Side-chain replacements in a minibinder against an ArsR/SmtB family regulator

The target was an ArsR/SmtB family metalloregulatory transcription factor from Corynebacterium, possibly a single domain of it: MHEDKKLRNGSPKRVPSDHVHVPAITESGSLELAAAEVLKLLADPTRIRIILTLGKAEEMSVNEISATVAKRPATVSQHLAKMRLARMVTTRHQGTSVYYSLTDEHAIQLISEAMNQAEHAVSAEALSRTHTHDN

The starting design was a helical minibinder of 72 residues: MTLAEAVDELADKFAEAADDEEDEDDFEDILNEVIENFDKEDAYTLADIGANFLSDFGNEEAYERFKKILEQ

Here is the predicted structure of the unmutated complex.
């Protein structure tokens, strides 16, 4: 069966707007509101560092995270609790210890794209002003 | 009160209660006050977060008491 329509110079080579996996706008707007809350939670450099730290480990205690991000354990614990409400982190209890891990890959993926976007802004400014300054 | 606000209240009040060593039962009273207007699922989540605070703060005795509550 010979179905290679690209060889036929077909004009519909331009795929409609869903070729980039763009989610549909919801009629209720409720998912967009929830997504905004997720982004607000990530709009904290300490939470970003906690997520990146957890992304490099299978699980960590508050003391381990605290040492890595250079914040007090109580501060880290409060950040972790809020990320848990958003289901970004999960806990495992072992005896009297609690270990934290990322619930899914979405937080890392979101942060990675945000960092890529920030890199674009730095590159664009370097082109317009000068060249080689890093953030 | 949102869940995020309740978490902040638990953290603040648990830290205050930890400094008052004479009242080892304050954590349960604090939890019950914070969860009063939450449904059962959210109340369980707040209780588990409270236990996590106690473990993270190094208060193993209070953590063990909360662990028993969560098992009921």
């Amino acid at each position: 069966m010979h179905e290679d329509k690209k060889l036929r110079n077909g004009s519909p080579k331009r795929v409609p707007s869903d070729h980039v996996h763009v989610p549909a706008i919801t009629e209720s707007g409720s998912l967009e509101l929830a997504a905004a809350e997720v982004l607000k939670l990530l709009a904290d450099p300490t939470r970003i560092r906690i997520i990146l730290t957890l992304g490099k480990a299978e699980e960590m205690s508050v003391n381990e995270i605290s040492a890595t991000v250079a914040k007090r354990p109580a501060t880290v614990s409060q950040h972790l609790a809020k990320m848990r409400l958003a289901r970004m982190v999960t806990t495992r209890h072992q005896g009297t210890s609690v270990y934290y891990s990322l619930t899914d890959e979405h937080a890392i993926q979101l942060i990675s794209e945000a960092m890529n976007q920030a890199e674009h802004a730095v590159s664009a400014e370097a082109l317009s002003r000068t060249h080689t300054h890093d953030n | 009160m949102t869940l995020a606000e309740a978490v902040d209240e638990l953290a603040d009040k648990f830290a205050e209660a930890a400094d008052d060593e004479e009242d080892e039962d304050d954590f349960e009273d604090i939890l019950n006050e914070v969860i009063e207007n939450f449904d059962k699922e959210d109340a369980y989540t707040l209780a588990d977060i409270g236990a996590n605070f106690l473990s993270d703060f190094g208060n193993e005795e209070a953590y063990e008491r909360f662990k028993k509550i969560l098992e009921q």

The site on the target comprised helical residues, including V62, A74, S77, Q78, A81, K82, R84 and L85, strand residues, including H93, V98 and Y100, and the loop residues G95 and T96. The binder met it with helices 1, 3 and 4. Nothing was measured at the bench, and all structures and binding effects here are a model's predictions. Each trial was made on the best design so far, called the parent, and compared with it.

Trial 1 combined D56Q in helix 3 with Y63H in helix 4, and predicted binding was much weaker. In the parent, D56 lay against the target's V62 and hydrogen-bonded to its S77 and Y100, while Y63 bonded to target H93 and covered T96 and V98. The variant could not be placed reliably. Either the longer, uncharged glutamine or the smaller ring might have been responsible.

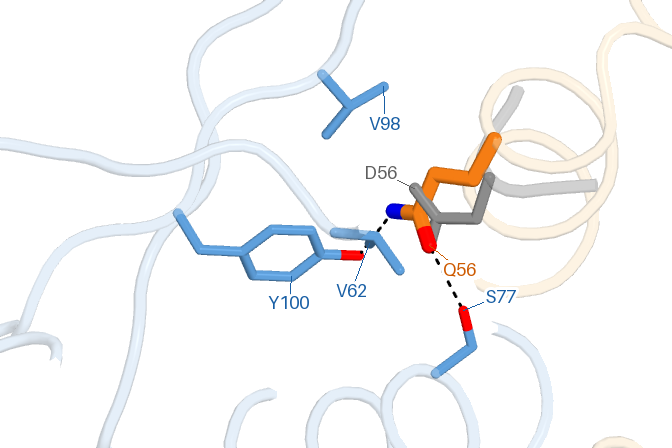
D56Q near target V62, S77, V98 and Y100, with the old side chain gray, the new one orange and target residues blue. Here and below, any dashes link polar atoms that lie close in one sampled model; the text follows the consensus of the predictions, so the two can differ.

Trial 2 made I49L in helix 3, for a large predicted loss. The isoleucine had rested on the target's R84 and L85, and with leucine the binding mode became uncertain. The two side chains differ only in branching, and the contacts did not explain so large an effect.

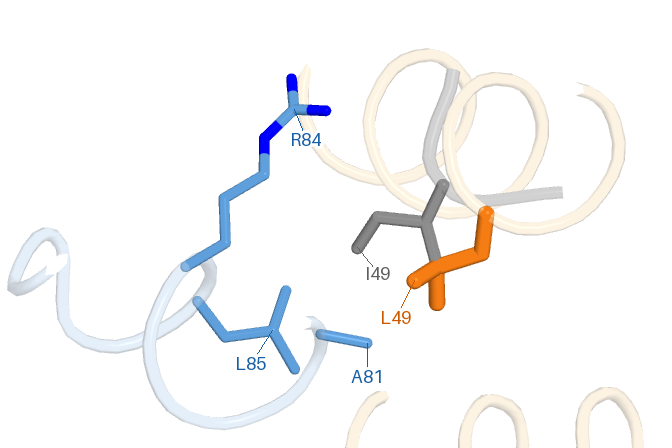
I49L, laid onto the parent's pose, with target A81, R84 and L85.

In trial 3, D48Q and N52H were introduced together in helix 3, and the modelled interface deteriorated sharply. D48 had formed a salt bridge with target R84, and N52 had touched target V98. No dependable complex emerged. Glutamine cannot supply the negative charge, and histidine is bulkier than asparagine, but their effects could not be separated.

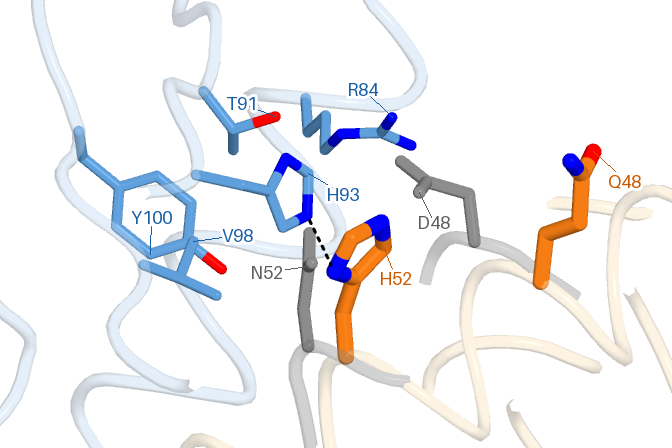
N52H and D48Q with target R84, T91, H93, V98 and Y100.

Trial 4 paired F53N with D56Y, which was predicted to be very harmful. The binder's F53 had spread over target S77, Q78 and A81, beside the hydrogen bonds made by D56. The variant had no well-defined position on the target. It had traded a nonpolar ring for a small amide and a compact carboxylate for a large ring, and either exchange could have spoiled the fit.

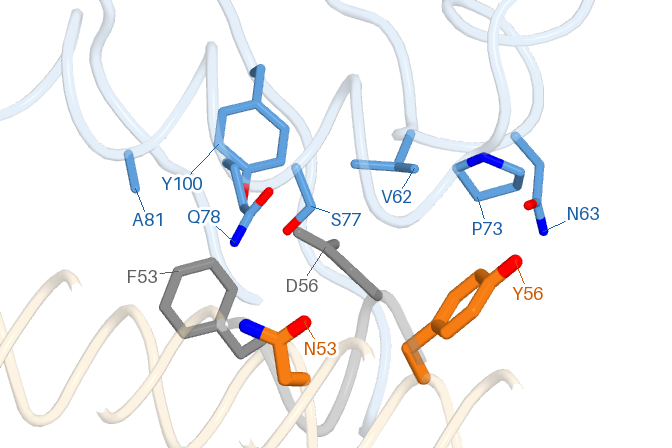
D56Y and F53N, laid onto the parent's pose, with target V62, S77, Q78, A81 and Y100.

The replacements in trial 5, L3S in helix 1 and Y63M, were expected to reduce affinity greatly. L3 had made a hydrophobic contact with target L85, and Y63 had bonded to target H93. Serine offers little nonpolar surface and methionine has no hydroxyl, although without a trustworthy model of the complex neither explanation could be confirmed.

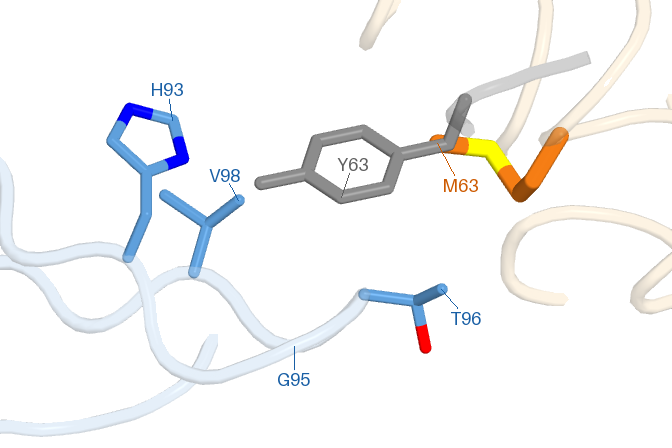
Y63M with target H93, G95, T96 and V98.

Trial 6 tested D12M in helix 1, and predicted binding fell steeply. The aspartate had only grazed target Q78, yet the methionine variant could not be docked with any certainty. So slight a contact did not account for the result.

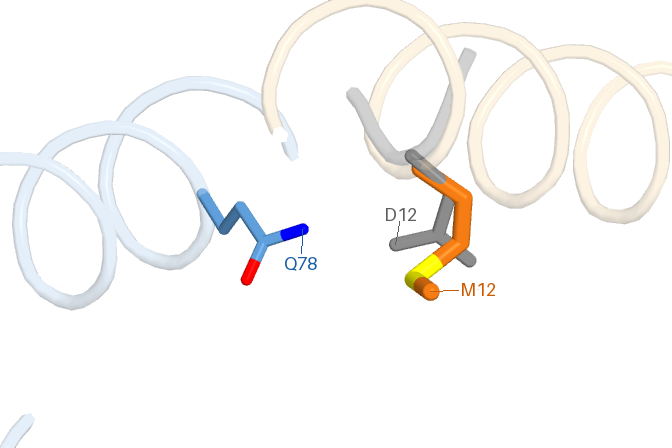
D12M, laid onto the parent's pose, with target Q78.

N52K, in trial 7, gave a large predicted loss. The parent's asparagine sat against target V98, and the lysine variant found no convincing placement. A long, positive side chain may be hard to accommodate on this strand surface, particularly with the target's R84 nearby.

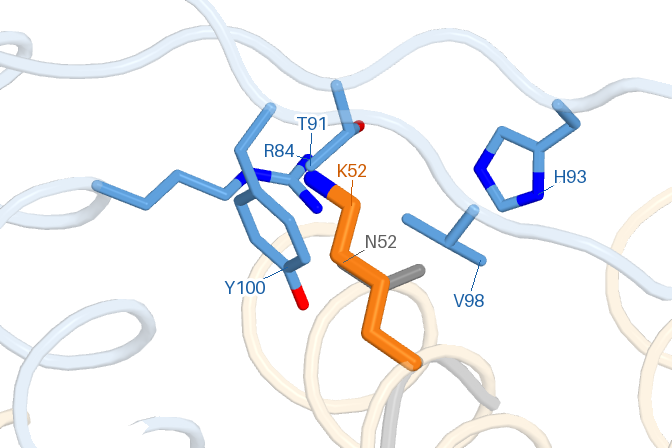
N52K, laid onto the parent's pose, with target R84, T91, H93, V98 and Y100.

Trial 8 made A4F in helix 1, and the modelled interface improved. Alanine had scarcely reached the target's K82 and L85, whereas phenylalanine packed against both. The ring probably filled unused space, covering the leucine and the hydrocarbon portion of the lysine. This variant became the parent.

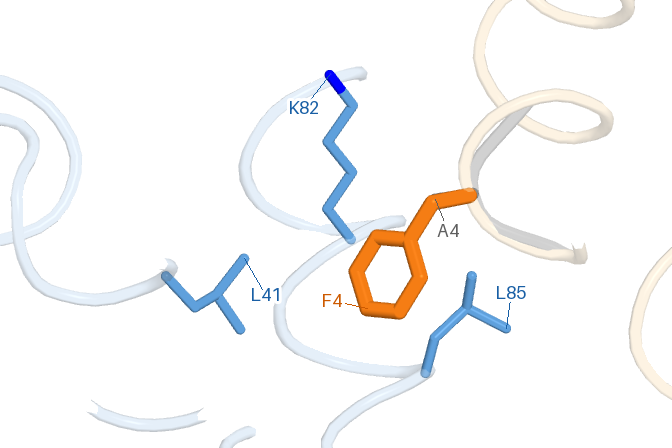
A4F with target L41, K82 and L85.

Trial 9 combined D8E in helix 1 with T45V in helix 3, and predicted binding was far weaker. D8 had formed a salt bridge with target K82, while T45 lay at the fringe of target L85. The variant's placement was unresolved. Glutamate preserves the charge and valine roughly preserves the shape, so the parent's contacts offered no clear cause.

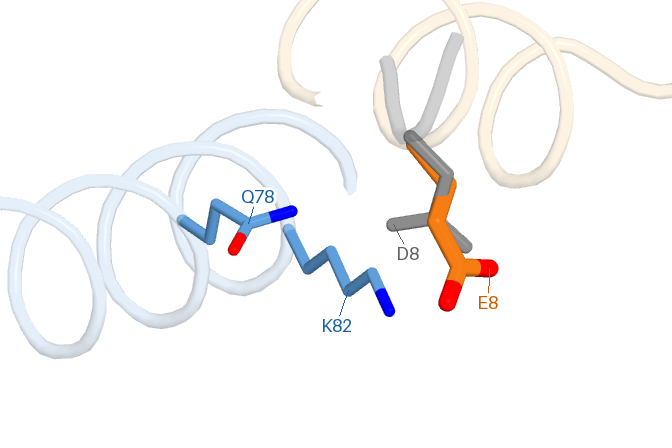
D8E, laid onto the parent's pose, with target Q78 and K82.

In trial 10, S55N in helix 3 and Y63R were together predicted to be strongly harmful. S55 had hydrogen-bonded to the backbone of target T96, and Y63 had lain across target H93, T96 and V98. No reliable arrangement replaced these contacts. A close approach to the backbone may require a small residue, but the loss of the tyrosine ring was an equally possible cause.

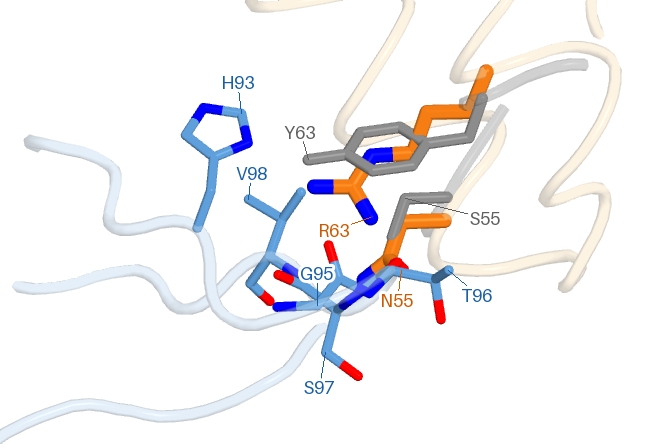
Y63R and S55N, laid onto the parent's pose, with target H93, G95, T96, S97 and V98.

Trial 11 joined F53M to K67R in helix 4, and the pair was expected to enhance affinity. Methionine only brushed target S77 and A81, making less contact than phenylalanine had. Arginine hydrogen-bonded to target H93, whereas lysine had just skimmed G95, and the binder's V7 gained contact with target A81. The new bond or a subtle resettling of the helices might have contributed, but neither replacement was tested alone. Both were carried forward.

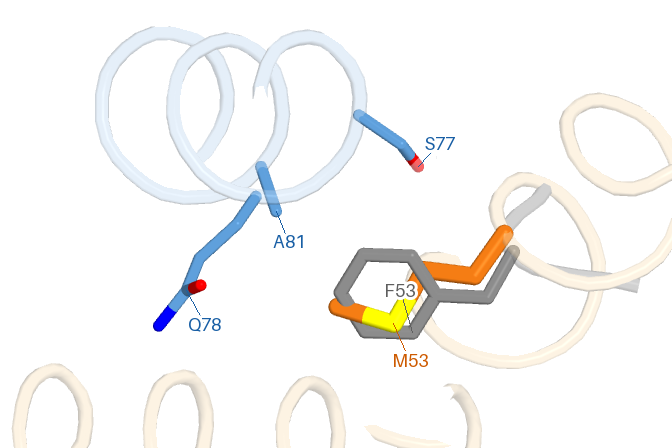
F53M with target S77, Q78 and A81.

With D56L in trial 12, the modelled interface deteriorated markedly. Leucine touched the target's V62 and P73 but could not form the aspartate's hydrogen bonds to S77 and Y100. Although the binder's Y63 gained a bond to the backbone of target G95, its N52 lost a bond to H93, and its S55 lost its hold on T96 and V98. The aspartate's polar contacts therefore appeared to help seat the neighboring residues as well.

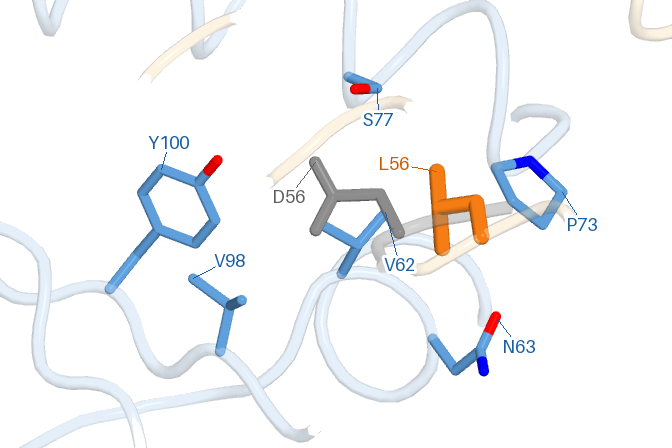
D56L with target V62, N63, P73, S77, V98 and Y100.

Trial 13 repeated I49L on the current parent, and it was predicted to be harmless, though without benefit. Leucine contacted target A81, R84 and L85 just as isoleucine did, while the binder's R67 lost its bond to target H93. The contrast with trial 2 suggested that tolerance here depended on the rest of the binder. The parent kept its isoleucine.

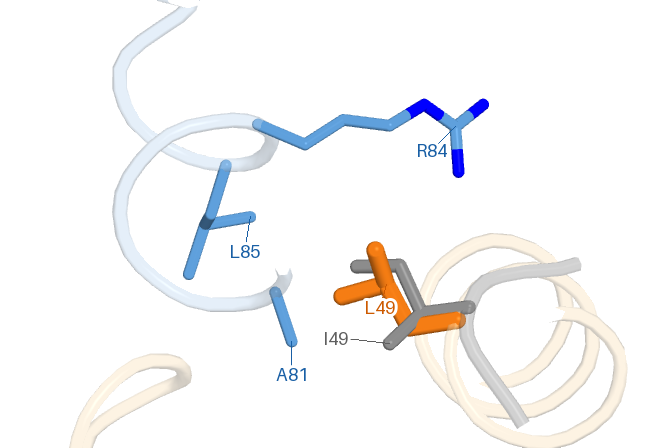
I49L with target A81, R84 and L85.

Trial 14 introduced N52R, which was expected to reduce affinity severely. In this parent, N52 both bonded to target H93 and lay against V98, and with arginine the complex could no longer be modelled with confidence. Like the lysine result, this suggested that the position suited a short, neutral side chain better than a long, positive one.

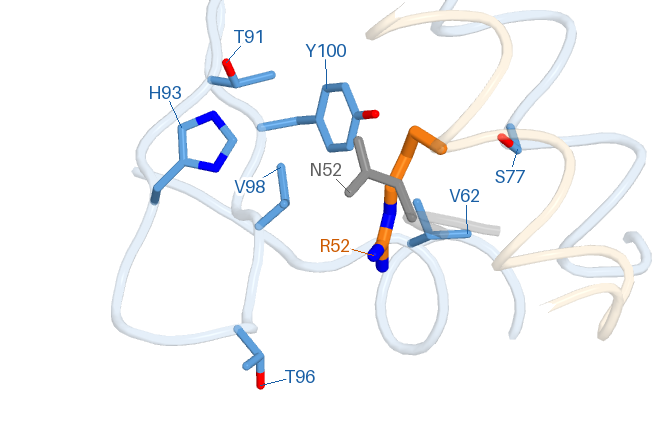
N52R with target V62, S77, T91, H93, T96, V98 and Y100.

M53Q and Y63I, combined in trial 15, produced a large predicted loss. M53 had lightly touched target S77 and A81, and Y63 now packed on target T96 and V98 without its earlier hydrogen bond. The variant's binding mode was undetermined. Added polarity at 53 or reduced reach at 63 could each have been costly.

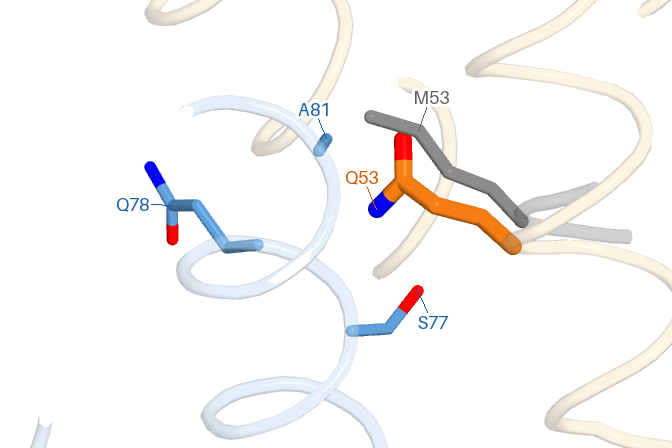
M53Q, laid onto the parent's pose, with target S77, Q78 and A81.

Trial 16 made F57L in helix 3, and predicted binding was stronger. Both residues packed against target A74. The smaller leucine may have fitted that surface more easily, but the contacts alone did not explain the gain. The replacement was kept.

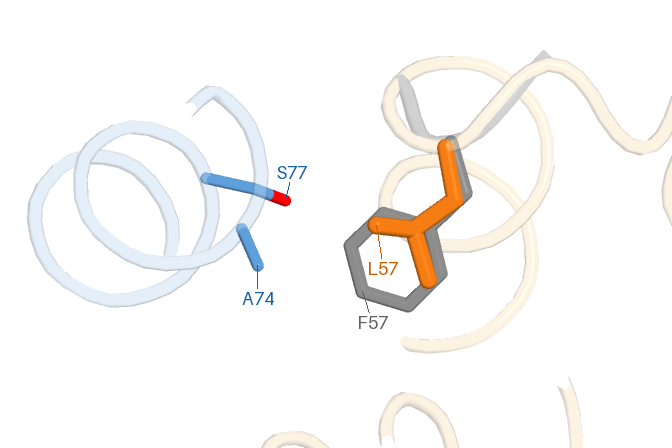
F57L with target A74 and S77.

The best design thus carried A4F, F53M, F57L and K67R. Its interface was modelled with confidence, and its predicted binding was far stronger than that of the starting design. Its sequence was: MTLFEAVDELADKFAEAADDEEDEDDFEDILNEVIENFDKEDAYTLADIGANMLSDLGNEEAYERFRKILEQ

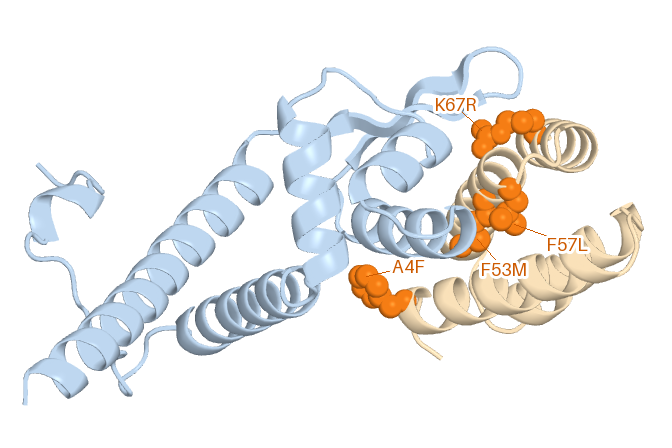
The final complex, with the target pale blue, the binder pale orange and side chains that differ from the start as orange spheres.

For this target, the predictions favored hydrophobic packing on the helical surface, flanked by short polar side chains. Binder L3, F4, V7 and I49 surrounded target L85, with the ring of F4 also reaching L41 and K82, and leucine was preferred to phenylalanine at 57, against target A74. Aspartates at binder positions 8 and 48 paired with target K82 and R84. On the strands and loop, binder N52 bonded to H93, S55 and E60 bonded to T96, and Y63 covered T96 and V98. D56 linked target S77 and Y100 through hydrogen bonds. M53 and R67 were favored as a pair, although neither made a substantial contact in the final model.

The predictions argued most directly against leucine at binder position 56, long positive residues at 52 and methionine at 12. They also favored keeping Y63 and avoiding polar amides at 53, though that evidence came only from paired replacements.